Fitting a nanobody to a helix-turn-helix protein from Carnobacteriaceae

How can a binder grip a surface made of small side chains, exposed backbone and a few oily groups? Backbone needs well-placed hydrogen-bond partners, while oily groups need close, nonpolar company. This is the problem posed by a site on an HTH cro/C1-type domain-containing protein from Carnobacteriaceae. All structures and outcomes here are computed predictions, not laboratory measurements.

Target sequence: MCELANMRKAIGYTQTDMAKEFGISLQAYYRKEKGYTPFTDSEKVIFKNLVIKVFPSATIDSIFFAENAKKYKEV

Starting nanobody: QVQLVESGGGLVQAGGSLRLSCAASGYTSSIRNIGWFRQAPGKEREGVAAMVLDGSATLYADSVKGRFTISRDKGKNTVYLQMDSLKPEDTATYYCAANLYSSRGRFYNQWGQGTQVTVSS

Structure prediction before any mutation:
């Protein structure tokens, strides 16, 4: 959801930059980030590997499945 | 070219607060993001907080959520990190860094010299 877009922006990547990293079109990336189509497992790994260069403790769980986990941990 | 200067570091007791400043000068219209990073001796540098200067996004490392707040002066090229409830493990050199529009959106590539924060137990 918008948490993924916030992470992308925070590490300094545009949607075009991410599309290049994924090897897909900008429109295809846009649809994934908006939640219309899913990220593949390899795309999640690529995304995580970019995020950890800025936030080394990030995991696929904290990036892609964090809404439920963050809800319980942020208390 | 953009220059970044951190200030506000110092020695503080656990539970205390500090406010760091990152003053940007030069071609500051090229700045997309400002982030705060920290590095303790023998550890990897890590992102602490980041903001897009247009206000569209902020992000915090999990270790500092609820304790640190990144903010910006309206109309100034200064970004702040308010650090509350400080812990000894927050001890590090703190850097501000910028991502520029001209860098095609990749990684932070403009860095300040750093300011030391030491939290005593």
């Amino acid at each position: 959801m918008c948490e993924l877009a916030n992470m992308r922006k925070a590490i300094g990547y545009t949607q075009t930059d991410m599309a290049k990293e994924f090897g897909i079109s900008l429109q295809a990336y846009y649809r994934k980030e908006k939640g219309y189509t899913p990220f593949t497992d390899s795309e999640k790994v690529i995304f995580k590997n970019l995020v950890i260069k800025v936030f080394p403790s990030a995991t696929i769980d904290s990036i892609f499945f964090a809404e439920n986990a963050k809800k319980y941990k942020e208390v | 070219q953009v220059q970044l200067v951190e200030s506000g570091g110092g020695l503080v007791q656990a539970g205390g607060s500090l406010r760091l400043s990152c003053a940007a000068s030069g071609y500051t219209s090229s700045i997309r993001n400002i982030g705060w990073f920290r590095q303790a001796p023998g550890k990897e540098r890590e992102g602490v907080a980041a903001m897009v200067l247009d206000g569209s996004a902020t992000l915090y490392a999990d270790s500092v959520k609820g304790r640190f707040t990144i903010s910006r002066d309206k109309g100034k090229n200064t970004v702040y990190l308010q650090m509350d409830s400080l812990k000894p493990e927050d001890t590090a050199t703190y850097y501000c860094a910028a991502n520029l529009y001209s860098s095609r959106g990749r990684f932070y590539n403009q860095w300040g010299q750093g300011t030391q924060v030491t939290v005593s137990s």

Each chain is numbered sequentially, without antibody numbering. Residues belong to the binder unless marked as the target's. At the start, CDR1 and CDR2 meet the target's N6 to G12 stretch, the framework covers target V54, F55 and P56, and CDR3 reaches target A10 and Y13.

The first design is R32N/N33E/R106M. R32 and N33 in CDR1 hydrogen-bond to the backbone of target G12 and K9, respectively, and R106 in CDR3 grazes target G12 and Y13. The combination is predicted to be damaging, and no reliable binding arrangement emerges. Glutamate cannot donate a hydrogen bond as asparagine does, which may matter, though two positive charges also disappear.

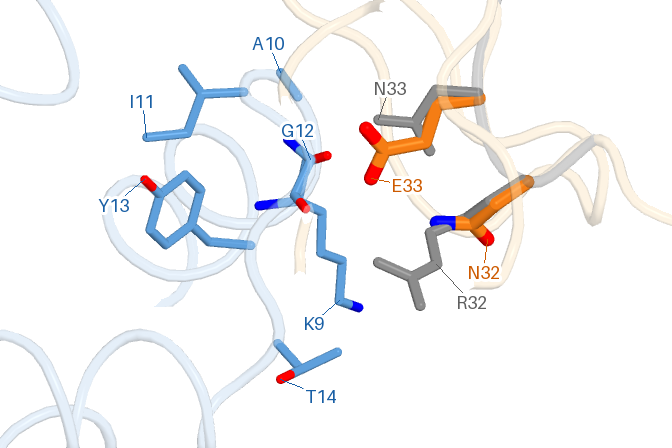
N33E and R32N laid onto the earlier pose near target K9 to T14, with old side chains gray, new ones orange and target residues blue. The close-ups each come from a single predicted structure, whose polar contacts are dashed; some don't hold up in repeat predictions, and the text doesn't count them.

R32L/A50D/L59Y/Y108H again replaces R32. It also alters A50, which brushes target A10; L59, which lies against target M7, A10 and F55; and Y108, which hydrogen-bonds to the target's A10 backbone. This design is less likely to bind, by the model, and its placement is uncertain. Burying aspartate near nonpolar groups could be costly, but any of the changes may contribute.

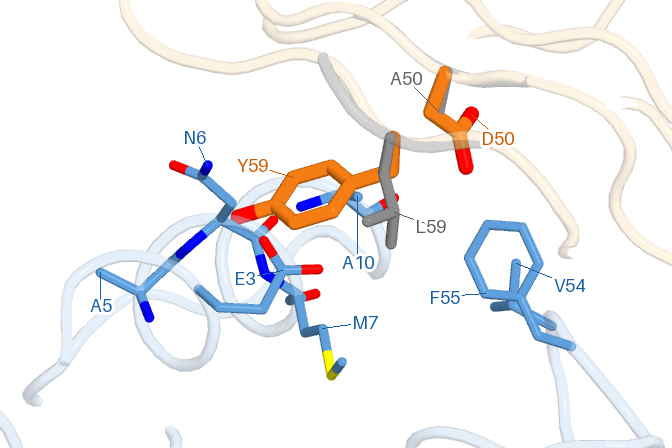
L59Y and A50D laid onto the earlier pose near target M7, A10 and F55.

A50W/L59Y/F107I revisits those two CDR2 positions and replaces F107, which rests on target Y13, L50 and K53. The prediction is damaging, with no dependable pose. Two larger rings may crowd the space around target A10.

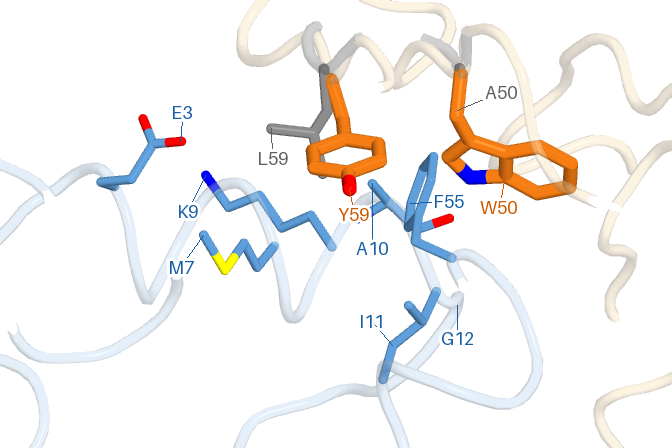
L59Y and A50W laid onto the earlier pose near target M7, A10 and F55.

In A50I/V52E/N99Q, A50 and N99 start with only glancing contacts, to target A10 and G12, while V52 leans on target K9. The set is predicted to be tolerated, leaving the starting design as the running best. I50 packs against target A10 and F55, E52 stays on target K9, and Q99 remains peripheral. Gains may be offset elsewhere: A57 leaves target K9, F107 leaves target Y13, and R32 approaches the like-charged target R8.

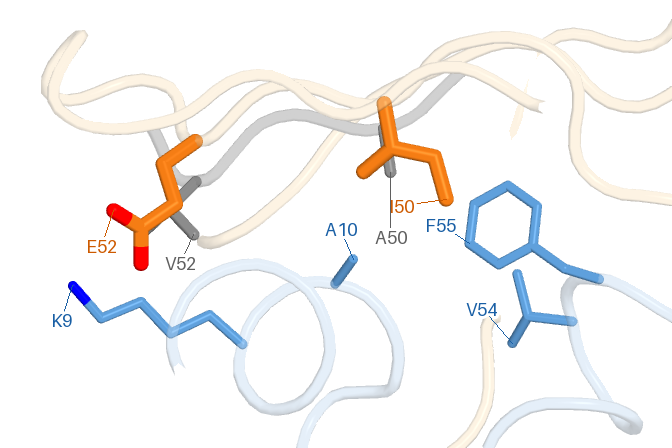
A50I and V52E beside target K9, A10, V54 and F55.

R32S alone replaces the arginine bonded to the target's G12 backbone. By the model, binding is about as likely as before, and the change is not kept. Serine makes no lasting contact, so that hydrogen bond appears dispensable.

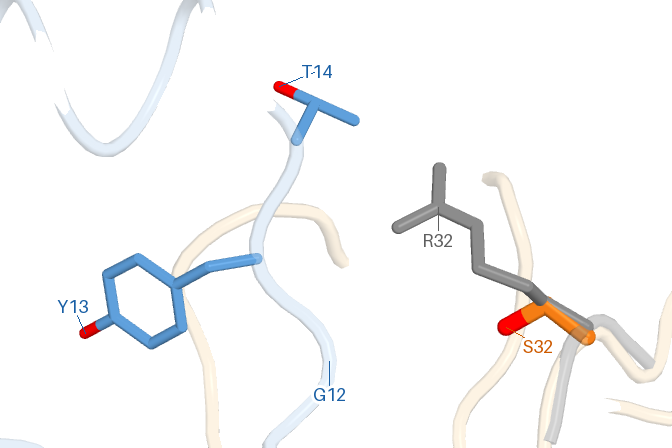
R32S beside target G12, Y13 and T14.

R32S/N99M/Y108F combines that change with two in CDR3, where N99 skims target G12 and Y108 bonds to the target's A10 backbone. This design is predicted to be strongly advantageous and becomes the running best. M99 settles on target G12, and F108, lacking the hydroxyl, packs against target V54. The T58 backbone gains a hydrogen bond to target N6, while F107 leaves target Y13 and K53. Since R32S alone was neutral, better nonpolar packing in CDR3 is the likely explanation, although neither change there is isolated.

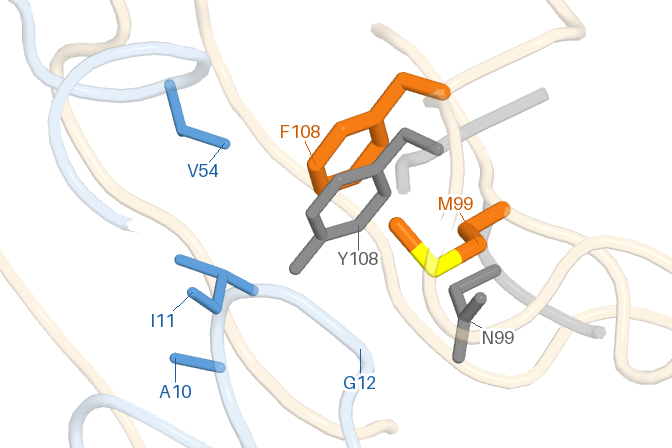
Y108F and N99M beside target A10, I11, G12 and V54.

V52T swaps a methyl group for a hydroxyl in a side chain lying against target K9. The result is more likely to bind, by the model, and is carried forward. T52 keeps that contact, and A57 now reaches target A10. Threonine may suit a lysine's partly polar surroundings while preserving valine's shape, though no new hydrogen bond to the target appears.

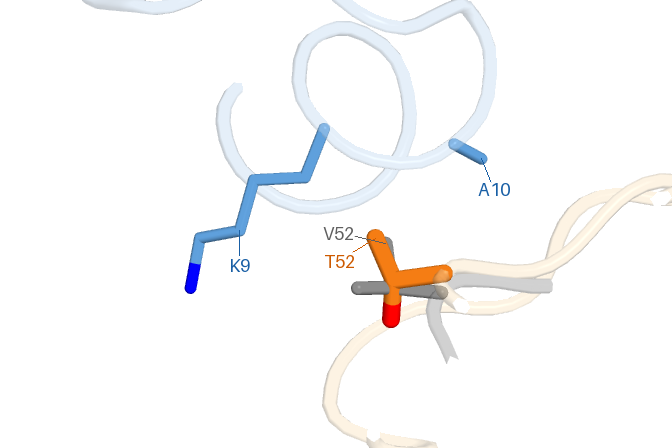
V52T beside target K9 and A10.

A50H/T52A/M99A/F108M alters residues that now pack against target F55, K9, G12 and V54, respectively. It is predicted to be severely damaging, and the model cannot place it with confidence. Trimming two side chains, removing the F108 ring and enlarging position 50 plausibly disturbs the fit in several places.

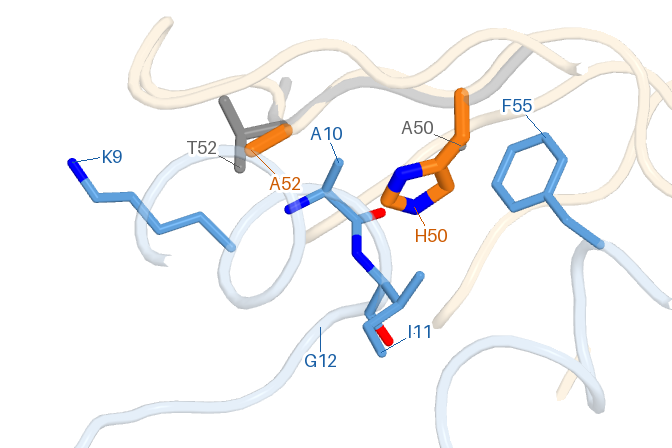
A50H and T52A laid onto the earlier pose near target K9, A10 and F55.

Next comes N33H/A50T/R106Y. In the running best, N33 bonds to the backbone of target K9 and A10, A50 touches target F55, and R106 lies on target G12 and Y13 while forming a salt bridge with target D17. This design is much less likely to bind, by the model. H33 keeps the bond to target K9, and T50 takes over bonding to target A10. Y106 touches target Y13 but cannot form the salt bridge, and T52 loses target K9. The lost charge and altered hydrogen bonding are both plausible causes.

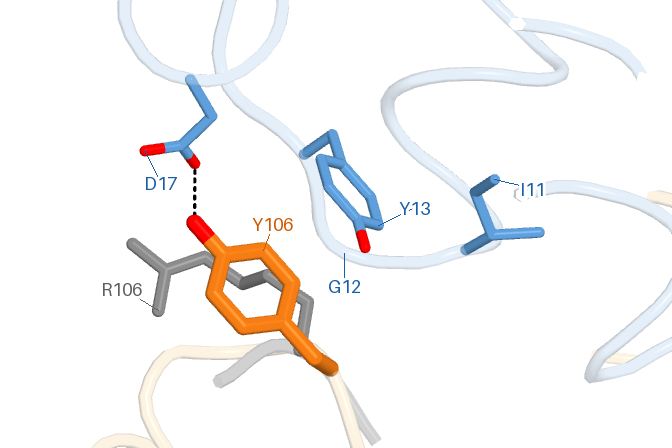
R106Y beside target I11, G12, Y13 and D17.

T52M/L59V/R106P/F108M changes the contacts with target K9, the target's M7/A10/F55 patch, target D17 and target V54, in that order. The predicted damage is large, and no convincing complex forms. Valine may be too short for the patch, while proline removes a charge and constrains the CDR3 backbone.

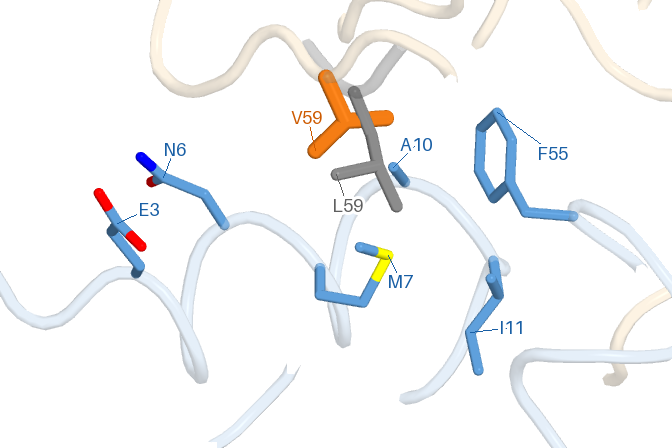
L59V beside target M7, A10 and F55.

T52W/S56R/R106F replaces T52 on target K9, S56 at the fringe of target N6 and K9, and R106 opposite target D17. Binding becomes far less likely, by the model, with the pose unresolved. Tryptophan may not fit, arginine could repel target K9, and phenylalanine offers target D17 no countercharge.

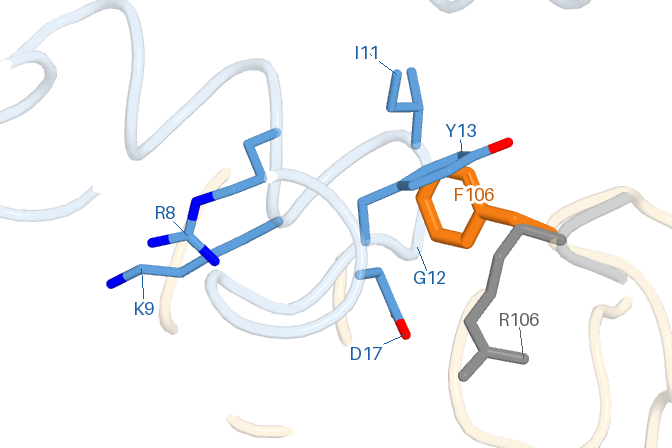
R106F laid onto the earlier pose near target G12, Y13 and D17.

S56T/L59F/F108Y alters that same fringe serine, the leucine on the target's nonpolar patch, and the ring on target V54. The design is predicted to be damaging. Yet F59 keeps the patch and reaches target E3, Y108 bonds to the target's A10 backbone while still touching target V54, and K65 forms a salt bridge with target E3. T56 stays marginal, and A57 loses target A10. These contacts do not readily explain the decline, and show that added interactions need not help.

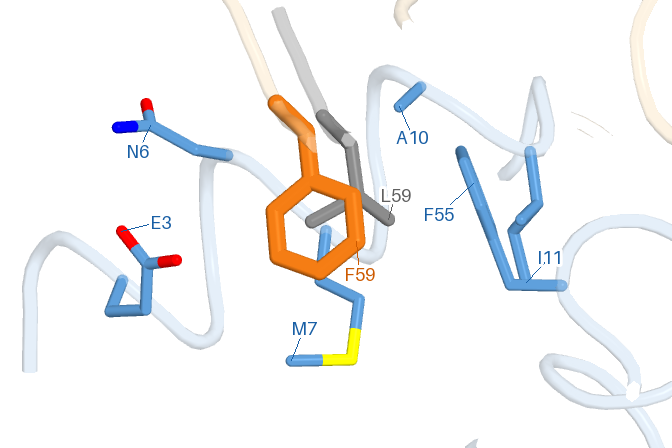
L59F beside target E3, M7, A10 and F55.

In I34L/L53I/R106K/F107L, only R106 has steady target contacts beforehand, with G12, Y13 and D17. The combination is predicted to be advantageous and becomes the running best. K106 retains the salt bridge and packs against target Y13 and D17, while the other new residues stay out of contact. Lysine may fit this spot more neatly, but the others could help indirectly by shaping the loops.

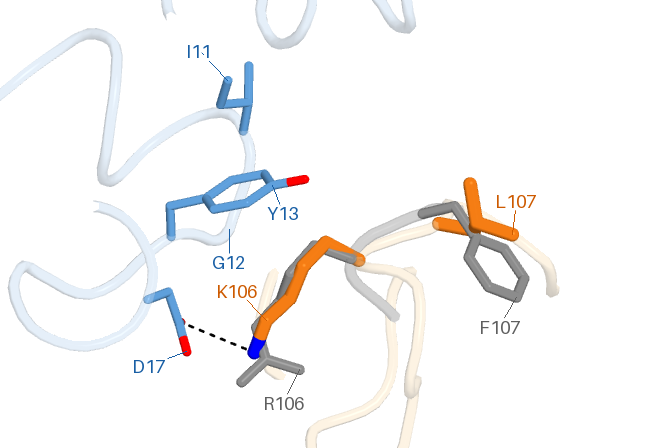
R106K and F107L beside target I11, G12, Y13 and D17.

N33D/L59A/F108Y changes the backbone-binding asparagine and the side chains covering target M7, A10, F55 and V54. It is predicted to be highly damaging, with no trustworthy pose. Aspartate lacks asparagine's donor group, and alanine probably leaves a gap over the patch.

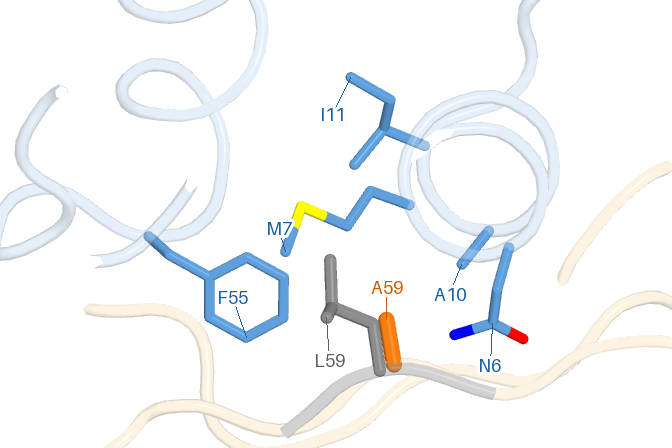
L59A laid onto the earlier pose near target M7, A10 and F55.

T52S/G105L/K106R involves T52 on target K9, G105 just touching target Y13, and K106 paired with target D17. These changes are predicted to be tolerated but are not adopted. S52 and L105 make only light contacts, and L59 loses target A10. R106 stays on target Y13 and bonds to the target's G12 backbone, perhaps compensating for the missing salt bridge.

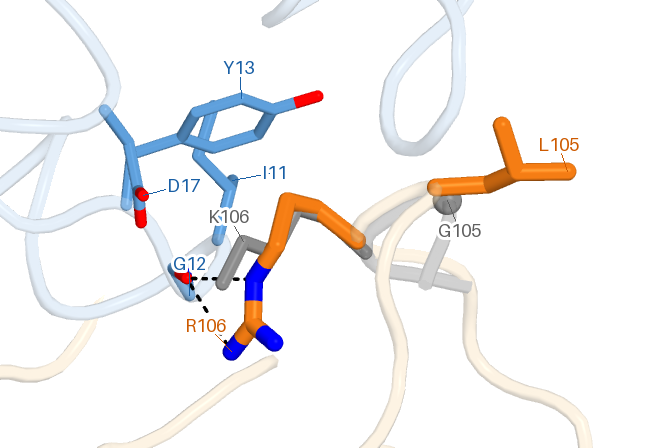
K106R and G105L beside target G12, Y13 and D17.

A57S/L59H/G105L alters A57, which rests on target N6, K9 and A10, along with L59 on the patch and G105 near target Y13. The model finds binding about equally likely, so the running best stands. S57 hydrogen-bonds to target N6, and H59 bonds to target E3 while still covering target M7 and F55. Both leave target A10, which A50 picks up. T58 loses its bond to target N6, and K106 its packing on target D17, so the exchanges seem to balance.

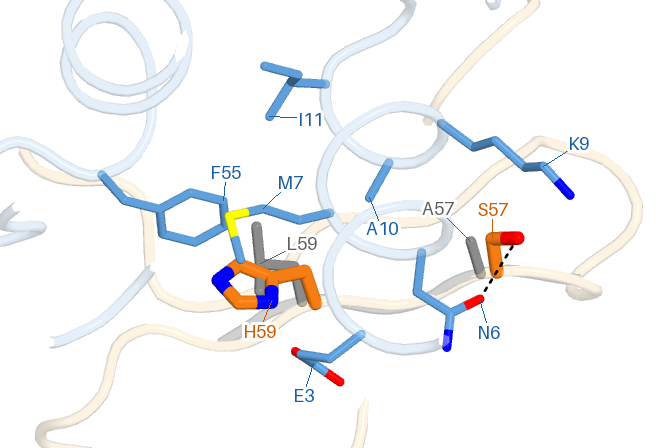
L59H and A57S beside target E3, N6, M7, K9, A10 and F55.

The best design overall carries R32S/I34L/V52T/L53I/N99M/R106K/F107L/Y108F. It has a confidently modelled interface and is predicted to be much more likely to bind than the start.

Final sequence: QVQLVESGGGLVQAGGSLRLSCAASGYTSSISNLGWFRQAPGKEREGVAAMTIDGSATLYADSVKGRFTISRDKGKNTVYLQMDSLKPEDTATYYCAAMLYSSRGKLFNQWGQGTQVTVSS

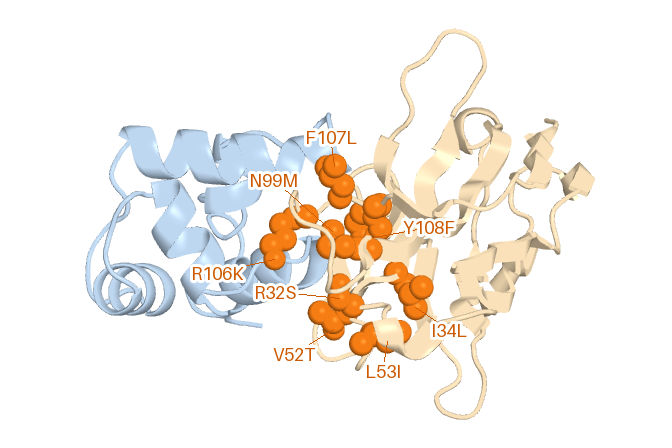
The final complex, with the target pale blue, the binder pale orange and side chains that differ from the start as orange spheres.

For this target, the predictions favor close nonpolar packing supported by backbone hydrogen bonds. M99 on target G12 and F108 on target V54 are favored as a pair, threonine suits position 52 beside target K9, and a medium-sized residue such as leucine suits position 59 over target M7, A10 and F55. They also favor keeping N33 against the target's backbone, small residues at 50 and 57, and a positive side chain at 106 near target Y13 and D17. The unchanged framework contributes F37 and the G47 backbone at target V54, A61 at target F55, and E44 and E46 at target P56. Position 32 needs no direct contact.

The predictions disfavor designs with an acid at 33, a charged or ring-bearing residue at 50, a bulky nonpolar one at 52, a shortened or benzene-ringed one at 59, or an uncharged one at 106. Those changes all come in combinations, so each warning remains an inference.